A minibinder against a Paenibacillaceae PD(D/E)XK endonuclease domain

The starting design is a 94-residue minibinder that lays one strand alongside a strand of its target and rests a helix on the neighbouring surface. The target is a PD(D/E)XK endonuclease domain-containing protein from Paenibacillaceae. All structures and binding effects here come from computation, not experiment.

Target sequence: MISEYSSNHTHITGDFGEHLIMYWLSKNGYECVLVRHVGIDIIASKNGERIGISVKSRSRKEGTNNFKFTMIKPLEHVRKIKETCASFACKEYFAFILDQMGIIYGYLIPLSVIEKYYSVSAKSSQDWNMQKLTNDANTISFQLNWA

Starting binder sequence: SDARSVIISLRREDGAIREIRVENGRNTITADIDPESGEPTIAESRLGADPRRAIAELRRLLLRYADLAAEVFGFRGEDPRRVRRIIRAFARSI

Predicted complex (target, then binder):
Amino acid sequence: MISEYSSNHTHITGDFGEHLIMYWLSKNGYECVLVRHVGIDIIASKNGERIGISVKSRSRKEGTNNFKFTMIKPLEHVRKIKETCASFACKEYFAFILDQMGIIYGYLIPLSVIEKYYSVSAKSSQDWNMQKLTNDANTISFQLNWA
Amino acid sequence: SDARSVIISLRREDGAIREIRVENGRNTITADIDPESGEPTIAESRLGADPRRAIAELRRLLLRYADLAAEVFGFRGEDPRRVRRIIRAFARSI
């Protein structure tokens, strides 16, 4: 039955993005907990390995094709993610969900990859470009096209 | 070429799924979908130097992502059971 979803055809909300990432990981053998802690939203475990994930979701206006996520106070976020993940013995990850042009893009990116491609800025904001980050072999991504 | 990245595309025509494509790096396989039966017929293959490995990897990715794709396309108005069946049939056909 798909009727429950028909009223939300136009965009992905932040809550949906978090649940989509949890669903994706659970289908890949992870046990996931939504924690909503400072710095991370999800803890996912598989075979004794644990990852802590901060989830960001964006829905673009029709006609927009923009792969940049504007990160507010990115140095502060990275410090908090590292601190929280150390406390929970997790490896640090970001997950990005992008809804634009009738396509759902998903990205799971280790913090080490972010730091490889960006000098994380003390400025109030920094744009992280998913097209750049997907060039790294350690970025996991999917794209689901709807026509 | 990275097995960790996948693109799954559905094309609709007249309210029915008519085409499915899977891509991983430079490897692409496209199938036409019979709108009544859901059976795939391979229409295009663009594979690198090791086609057997490329096909095995694309099949694995289709099976791995079938449930996620069904959920996402279901959110967009498709029947998730039909999407899942089509993806799995596609995986078997390649």

Binder residues R4 to R12 run along the target's S141 to A147, joined by backbone hydrogen bonds. The binder's first helix, from Y65 to R76, covers a largely hydrophobic patch that includes the target's L20, W24, I104, F142, L144 and W146. Each step alters the current lead, which at first is the starting design.

What happens when L68A and E78D are made together? The binder's helical L68 sits against the target's L20, W24 and F142, and its loop residue E78 touches the target's W146. Predicted affinity falls sharply, and the pair is dropped. No reliable binding pose emerges. Alanine probably leaves a hollow in the hydrophobic patch, but the shorter aspartate may share the blame.

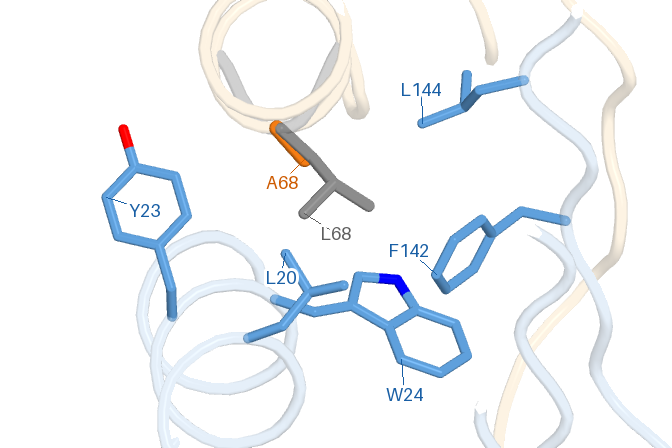
L68A overlaid on the earlier pose near the target's L20, W24 and F142, with the old side chain gray, the new one orange and target residues blue. Only one of the repeated predictions is pictured each time, with dashes for its possible hydrogen bonds; the discussion ignores those that don't recur across predictions.

How does I8W fare? The binder's I8 pairs its backbone with the target's Q143 and N145 and leans its side chain on L144. The result is a steep fall in predicted affinity, so isoleucine stays. The variant cannot be placed on the target with confidence. Tryptophan is likely too bulky here, and isoleucine's branched shape also suits a strand.

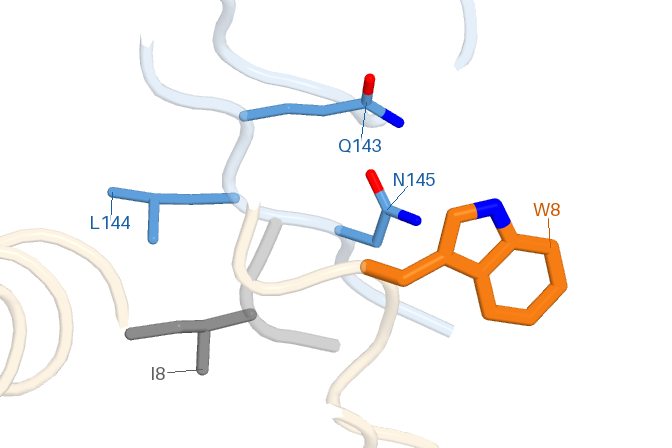
I8W overlaid on the earlier pose beside the target's Q143, L144 and N145.

What does Y65V do? In the binder's helix, Y65 hydrogen-bonds to the target's W24 and lies against W24 and F142. Predicted affinity falls a long way, and the lead is unchanged. With no trustworthy pose, the reason must be inferred: valine probably cannot span the aromatic surface that the ring covers, and it is a poor helix former.

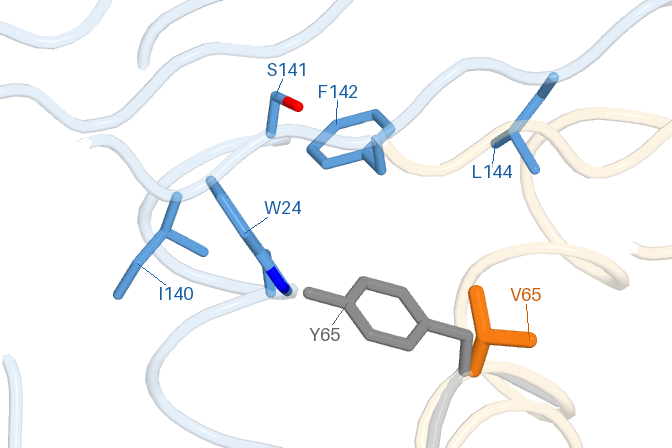
Y65V overlaid on the earlier pose near the target's W24, I140 and F142.

What follows from E78K alone? This reverses the charge of the binder loop residue that touches the target's W146. Predicted affinity falls heavily, and glutamate is retained. Again there is no dependable pose. The W146 contact does not explain so large an effect, though both glutamate's reach and its charge may matter.

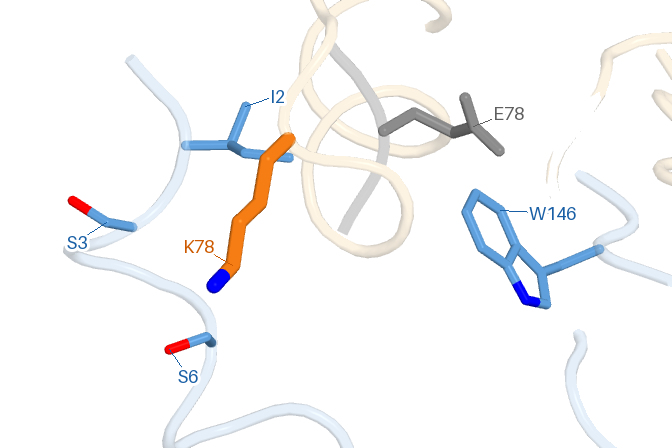
E78K overlaid on the earlier pose near the target's I2, S3, S6 and W146.

What comes of D2N with R4N? Near the binder's N-terminus, D2 makes no lasting target contact, while R4 hydrogen-bonds to the backbone of the target's A137, touches I140 and pairs with S141. Predicted affinity rises, and this variant becomes the current lead. The new N2 hydrogen-bonds to the backbone of the target's A137 and T139, while N4 keeps only the I140 contact in this model. Asparagine can donate hydrogen bonds to backbone carbonyls, as charged aspartate cannot, which may help, but neither substitution is tested alone.

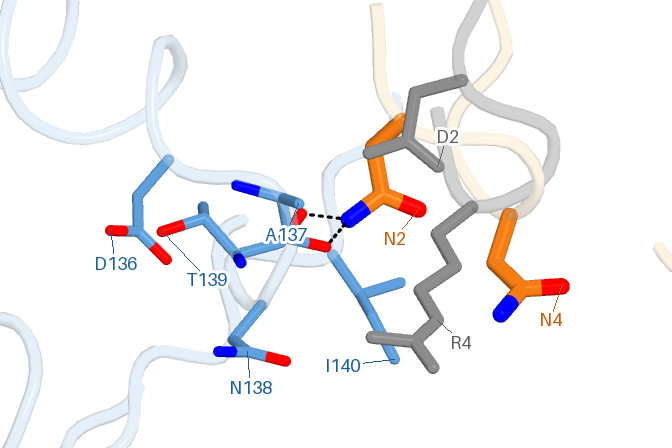
D2N and R4N beside the target's D136 to I140.

What is the effect of L68I with E71K? The binder's L68 nestles among the target's L20, W24 and F142, and E71, a helical turn away, rests on the target's Y23. There is a large fall in predicted affinity, and neither is kept. The complex has no convincing pose. Isoleucine branches closer to the backbone than leucine and may fit poorly, while lysine could be repelled by the target's K27; the two effects cannot be separated.

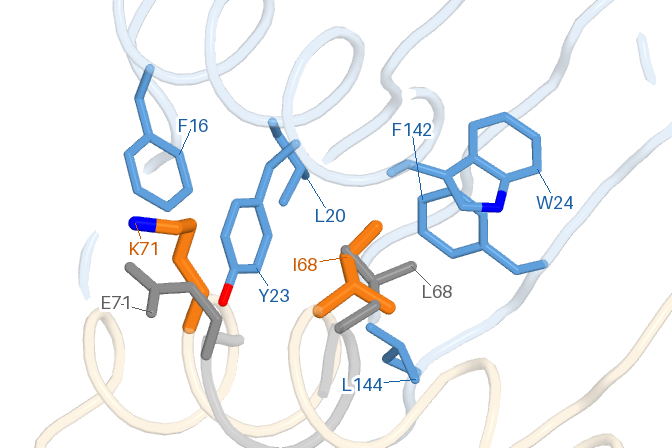
L68I and E71K near the target's L20, Y23, W24 and F142.

Where does S9N lead? In the current lead, the binder's strand residue S9 touches and hydrogen-bonds to the target's N145. Predicted affinity falls steeply, so serine remains. No pose is well supported. Asparagine is larger and less inclined to form strands, so it may disturb the pairing.

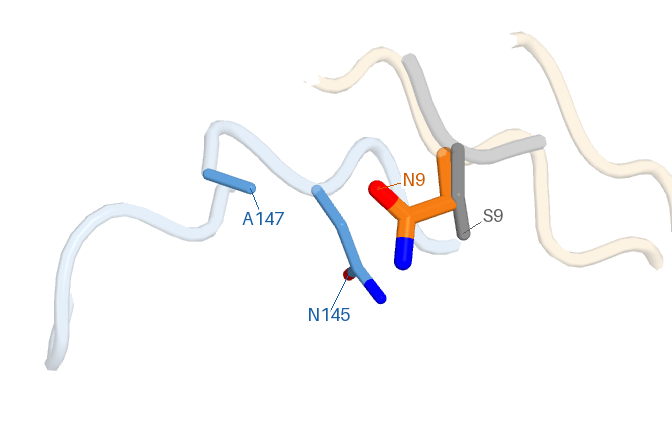
S9N beside the target's N145 and A147.

How does Y65F compare with the current lead? It removes the hydroxyl from the binder tyrosine that hydrogen-bonds to the target's W24 and contacts W24 and F142. This time predicted affinity rises, and F65 is carried forward. The ring still meets both aromatic residues, without the hydrogen bond, and the binder's R64 now bonds to the target's N28 through its backbone. Together with Y65V, this suggests that the ring is what counts and the hydroxyl is dispensable.

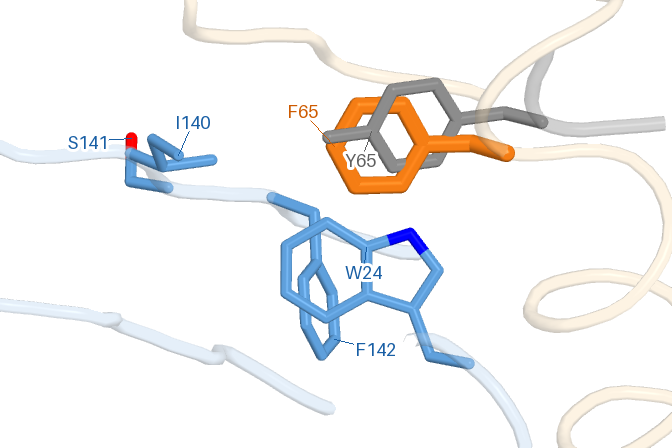
Y65F beside the target's W24, I140 and F142.

What happens with L68Q and R76K? The binder's L68 fills the space by the target's L20, W24 and F142, while R76 forms a salt bridge with the target's D99 and lies on I104 and W146. Predicted affinity falls far below that of the lead, which stands. No credible pose is found. Glutamine brings a polar group into a greasy site, and lysine keeps the charge but lacks arginine's flat, hydrogen-bonding tip. Either could be responsible.

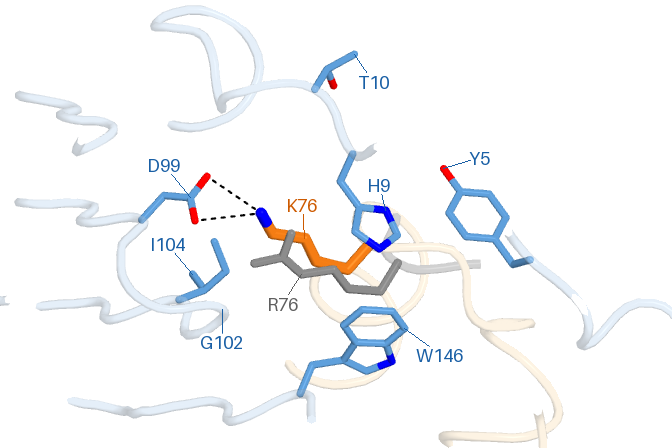
R76K near the target's D99, G102, I104 and W146.

What does F75W bring? Toward the end of the binder's first helix, F75 rests against the target's F16. Predicted affinity rises, making this the current lead. W75 reaches the target's L20 as well as F16, and the binder's R76 trades its I104 contact for a hydrogen bond to the backbone of the target's G102. The larger ring probably covers more hydrophobic surface at a site with room for it.

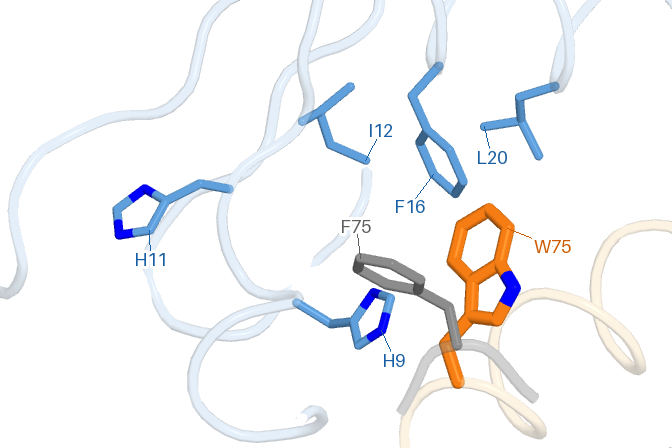
F75W near the target's I12, F16 and L20.

How do N4R and R76L fare together? In this lead's model, the binder's N4 bonds to the backbone of the target's A137 and S141 and touches I140; R76 bonds to the G102 backbone and contacts G102 and W146. A sharp fall in predicted affinity rules the pair out. R4 retains only I140, and L76 only W146. Leucine cannot make arginine's side-chain hydrogen bonds, a plausible cost, but restoring the original R4 may contribute too.

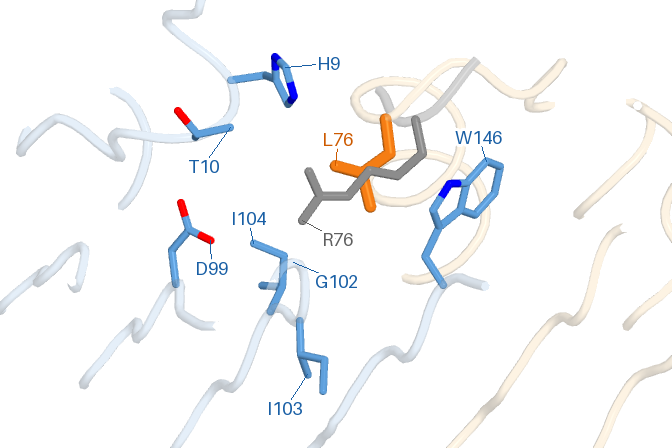
R76L near the target's D99, G102, I104 and W146.

What about E23R with S45P? The binder's E23 lies in its second strand and S45 in a loop, and neither has a persistent target contact. Predicted affinity rises, and both join the current lead. The new residues also make no lasting contact, so the interface does not explain the gain. Proline might stiffen the loop, or the charge reversal might suit the binder's own fold.

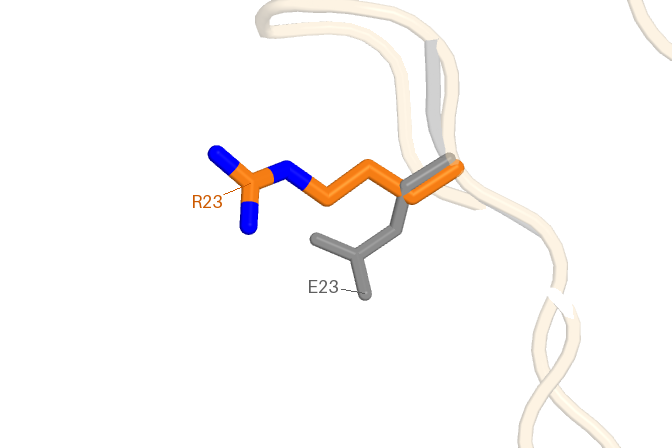
E23R, with no target residue close enough to be drawn.

What does N2S change? By now the binder's N2 hydrogen-bonds to the backbone of the target's T134, D136 and T139 and touches A137. Predicted affinity falls, and asparagine stays. S2 bonds to the A137 and T139 backbone and still touches A137, but misses T134 and D136. The binder's N4 loses its pairing with the target's S141, although S5 gains contacts there and A69 meets the target's L144. Asparagine's longer amide probably bridges this stretch of backbone better.

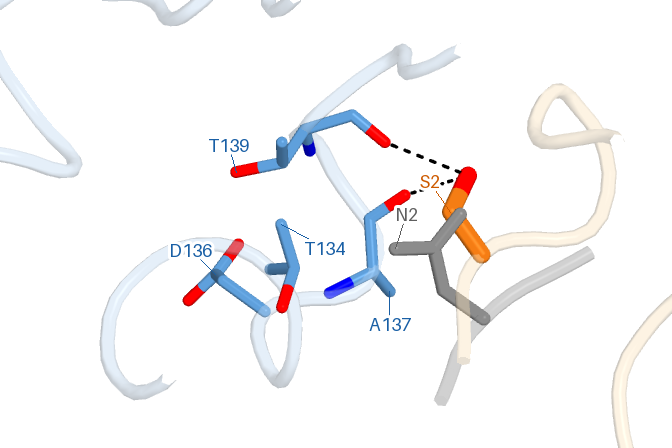
N2S beside the target's T134, D136, A137 and T139.

How does V6L turn out? The binder's V6 pairs with the backbone of the target's S141 and Q143 and presses on F142. Predicted affinity falls greatly, so valine is kept. L6 preserves the backbone bonds but loses F142. Farther off, the binder's R12, R76 and R84 lose their bonds to the target's A147, D99 and Y23, respectively. The longer side chain seems to fit badly enough to shift the wider interface.

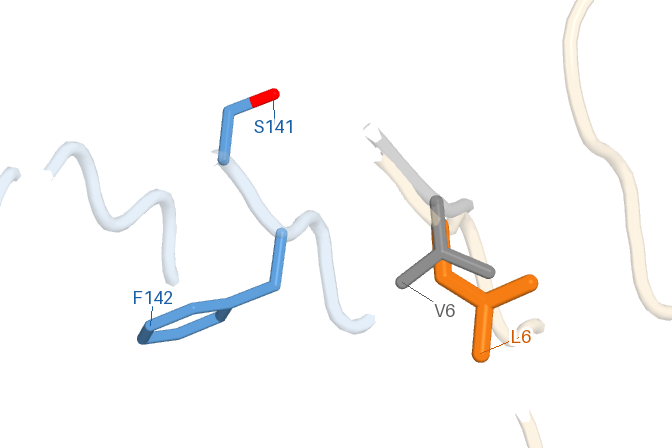
V6L beside the target's S141 and F142.

And what is the effect of S5V? The binder's S5, at the start of the paired strand, hydrogen-bonds to the target's S141. The fall in predicted affinity is large, and the lead holds. The variant yields no reliable pose. Valine suits strands but has no hydroxyl, so the lost hydrogen bond or the extra bulk is a likely cause.

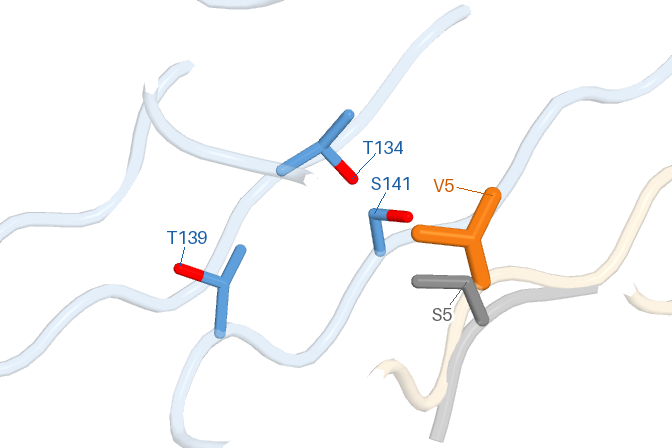
S5V overlaid on the earlier pose near the target's T134, T139 and S141.

The best design carries D2N, R4N, E23R, S45P, Y65F and F75W. Its interface is modelled with confidence, and its predicted affinity is far above that of the start.

Final binder sequence: SNANSVIISLRREDGAIREIRVRNGRNTITADIDPESGEPTIAEPRLGADPRRAIAELRRLLLRFADLAAEVFGWRGEDPRRVRRIIRAFARSI

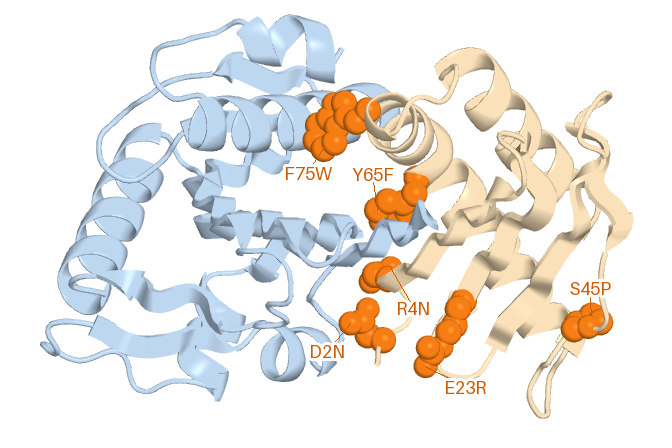
The final complex, with the target pale blue, the binder pale orange and the side chains that differ from the start as orange spheres.

The predictions favor a binder that pairs closely with the target's S141 to A147 strand. That binder strand does best with small polar serines at 5 and 9 and compact, branched side chains at 6 and 8, facing the target's F142 and L144; every larger replacement tried there is costly. Just before it, asparagine at 2 suits the target's backbone from T134 to T139.

On the binder's helix, the predictions favor phenylalanine at 65 against the target's W24 and F142, and tryptophan at 75, which in the final model touches the target's I2, F16 and I104. Leucine at 68, glutamate at 71 and arginine at 76, near the target's D99, are worth keeping, although they are only altered in pairs. Bulk in the paired strand, loss of the ring at 65 and lysine in place of E78 are best avoided.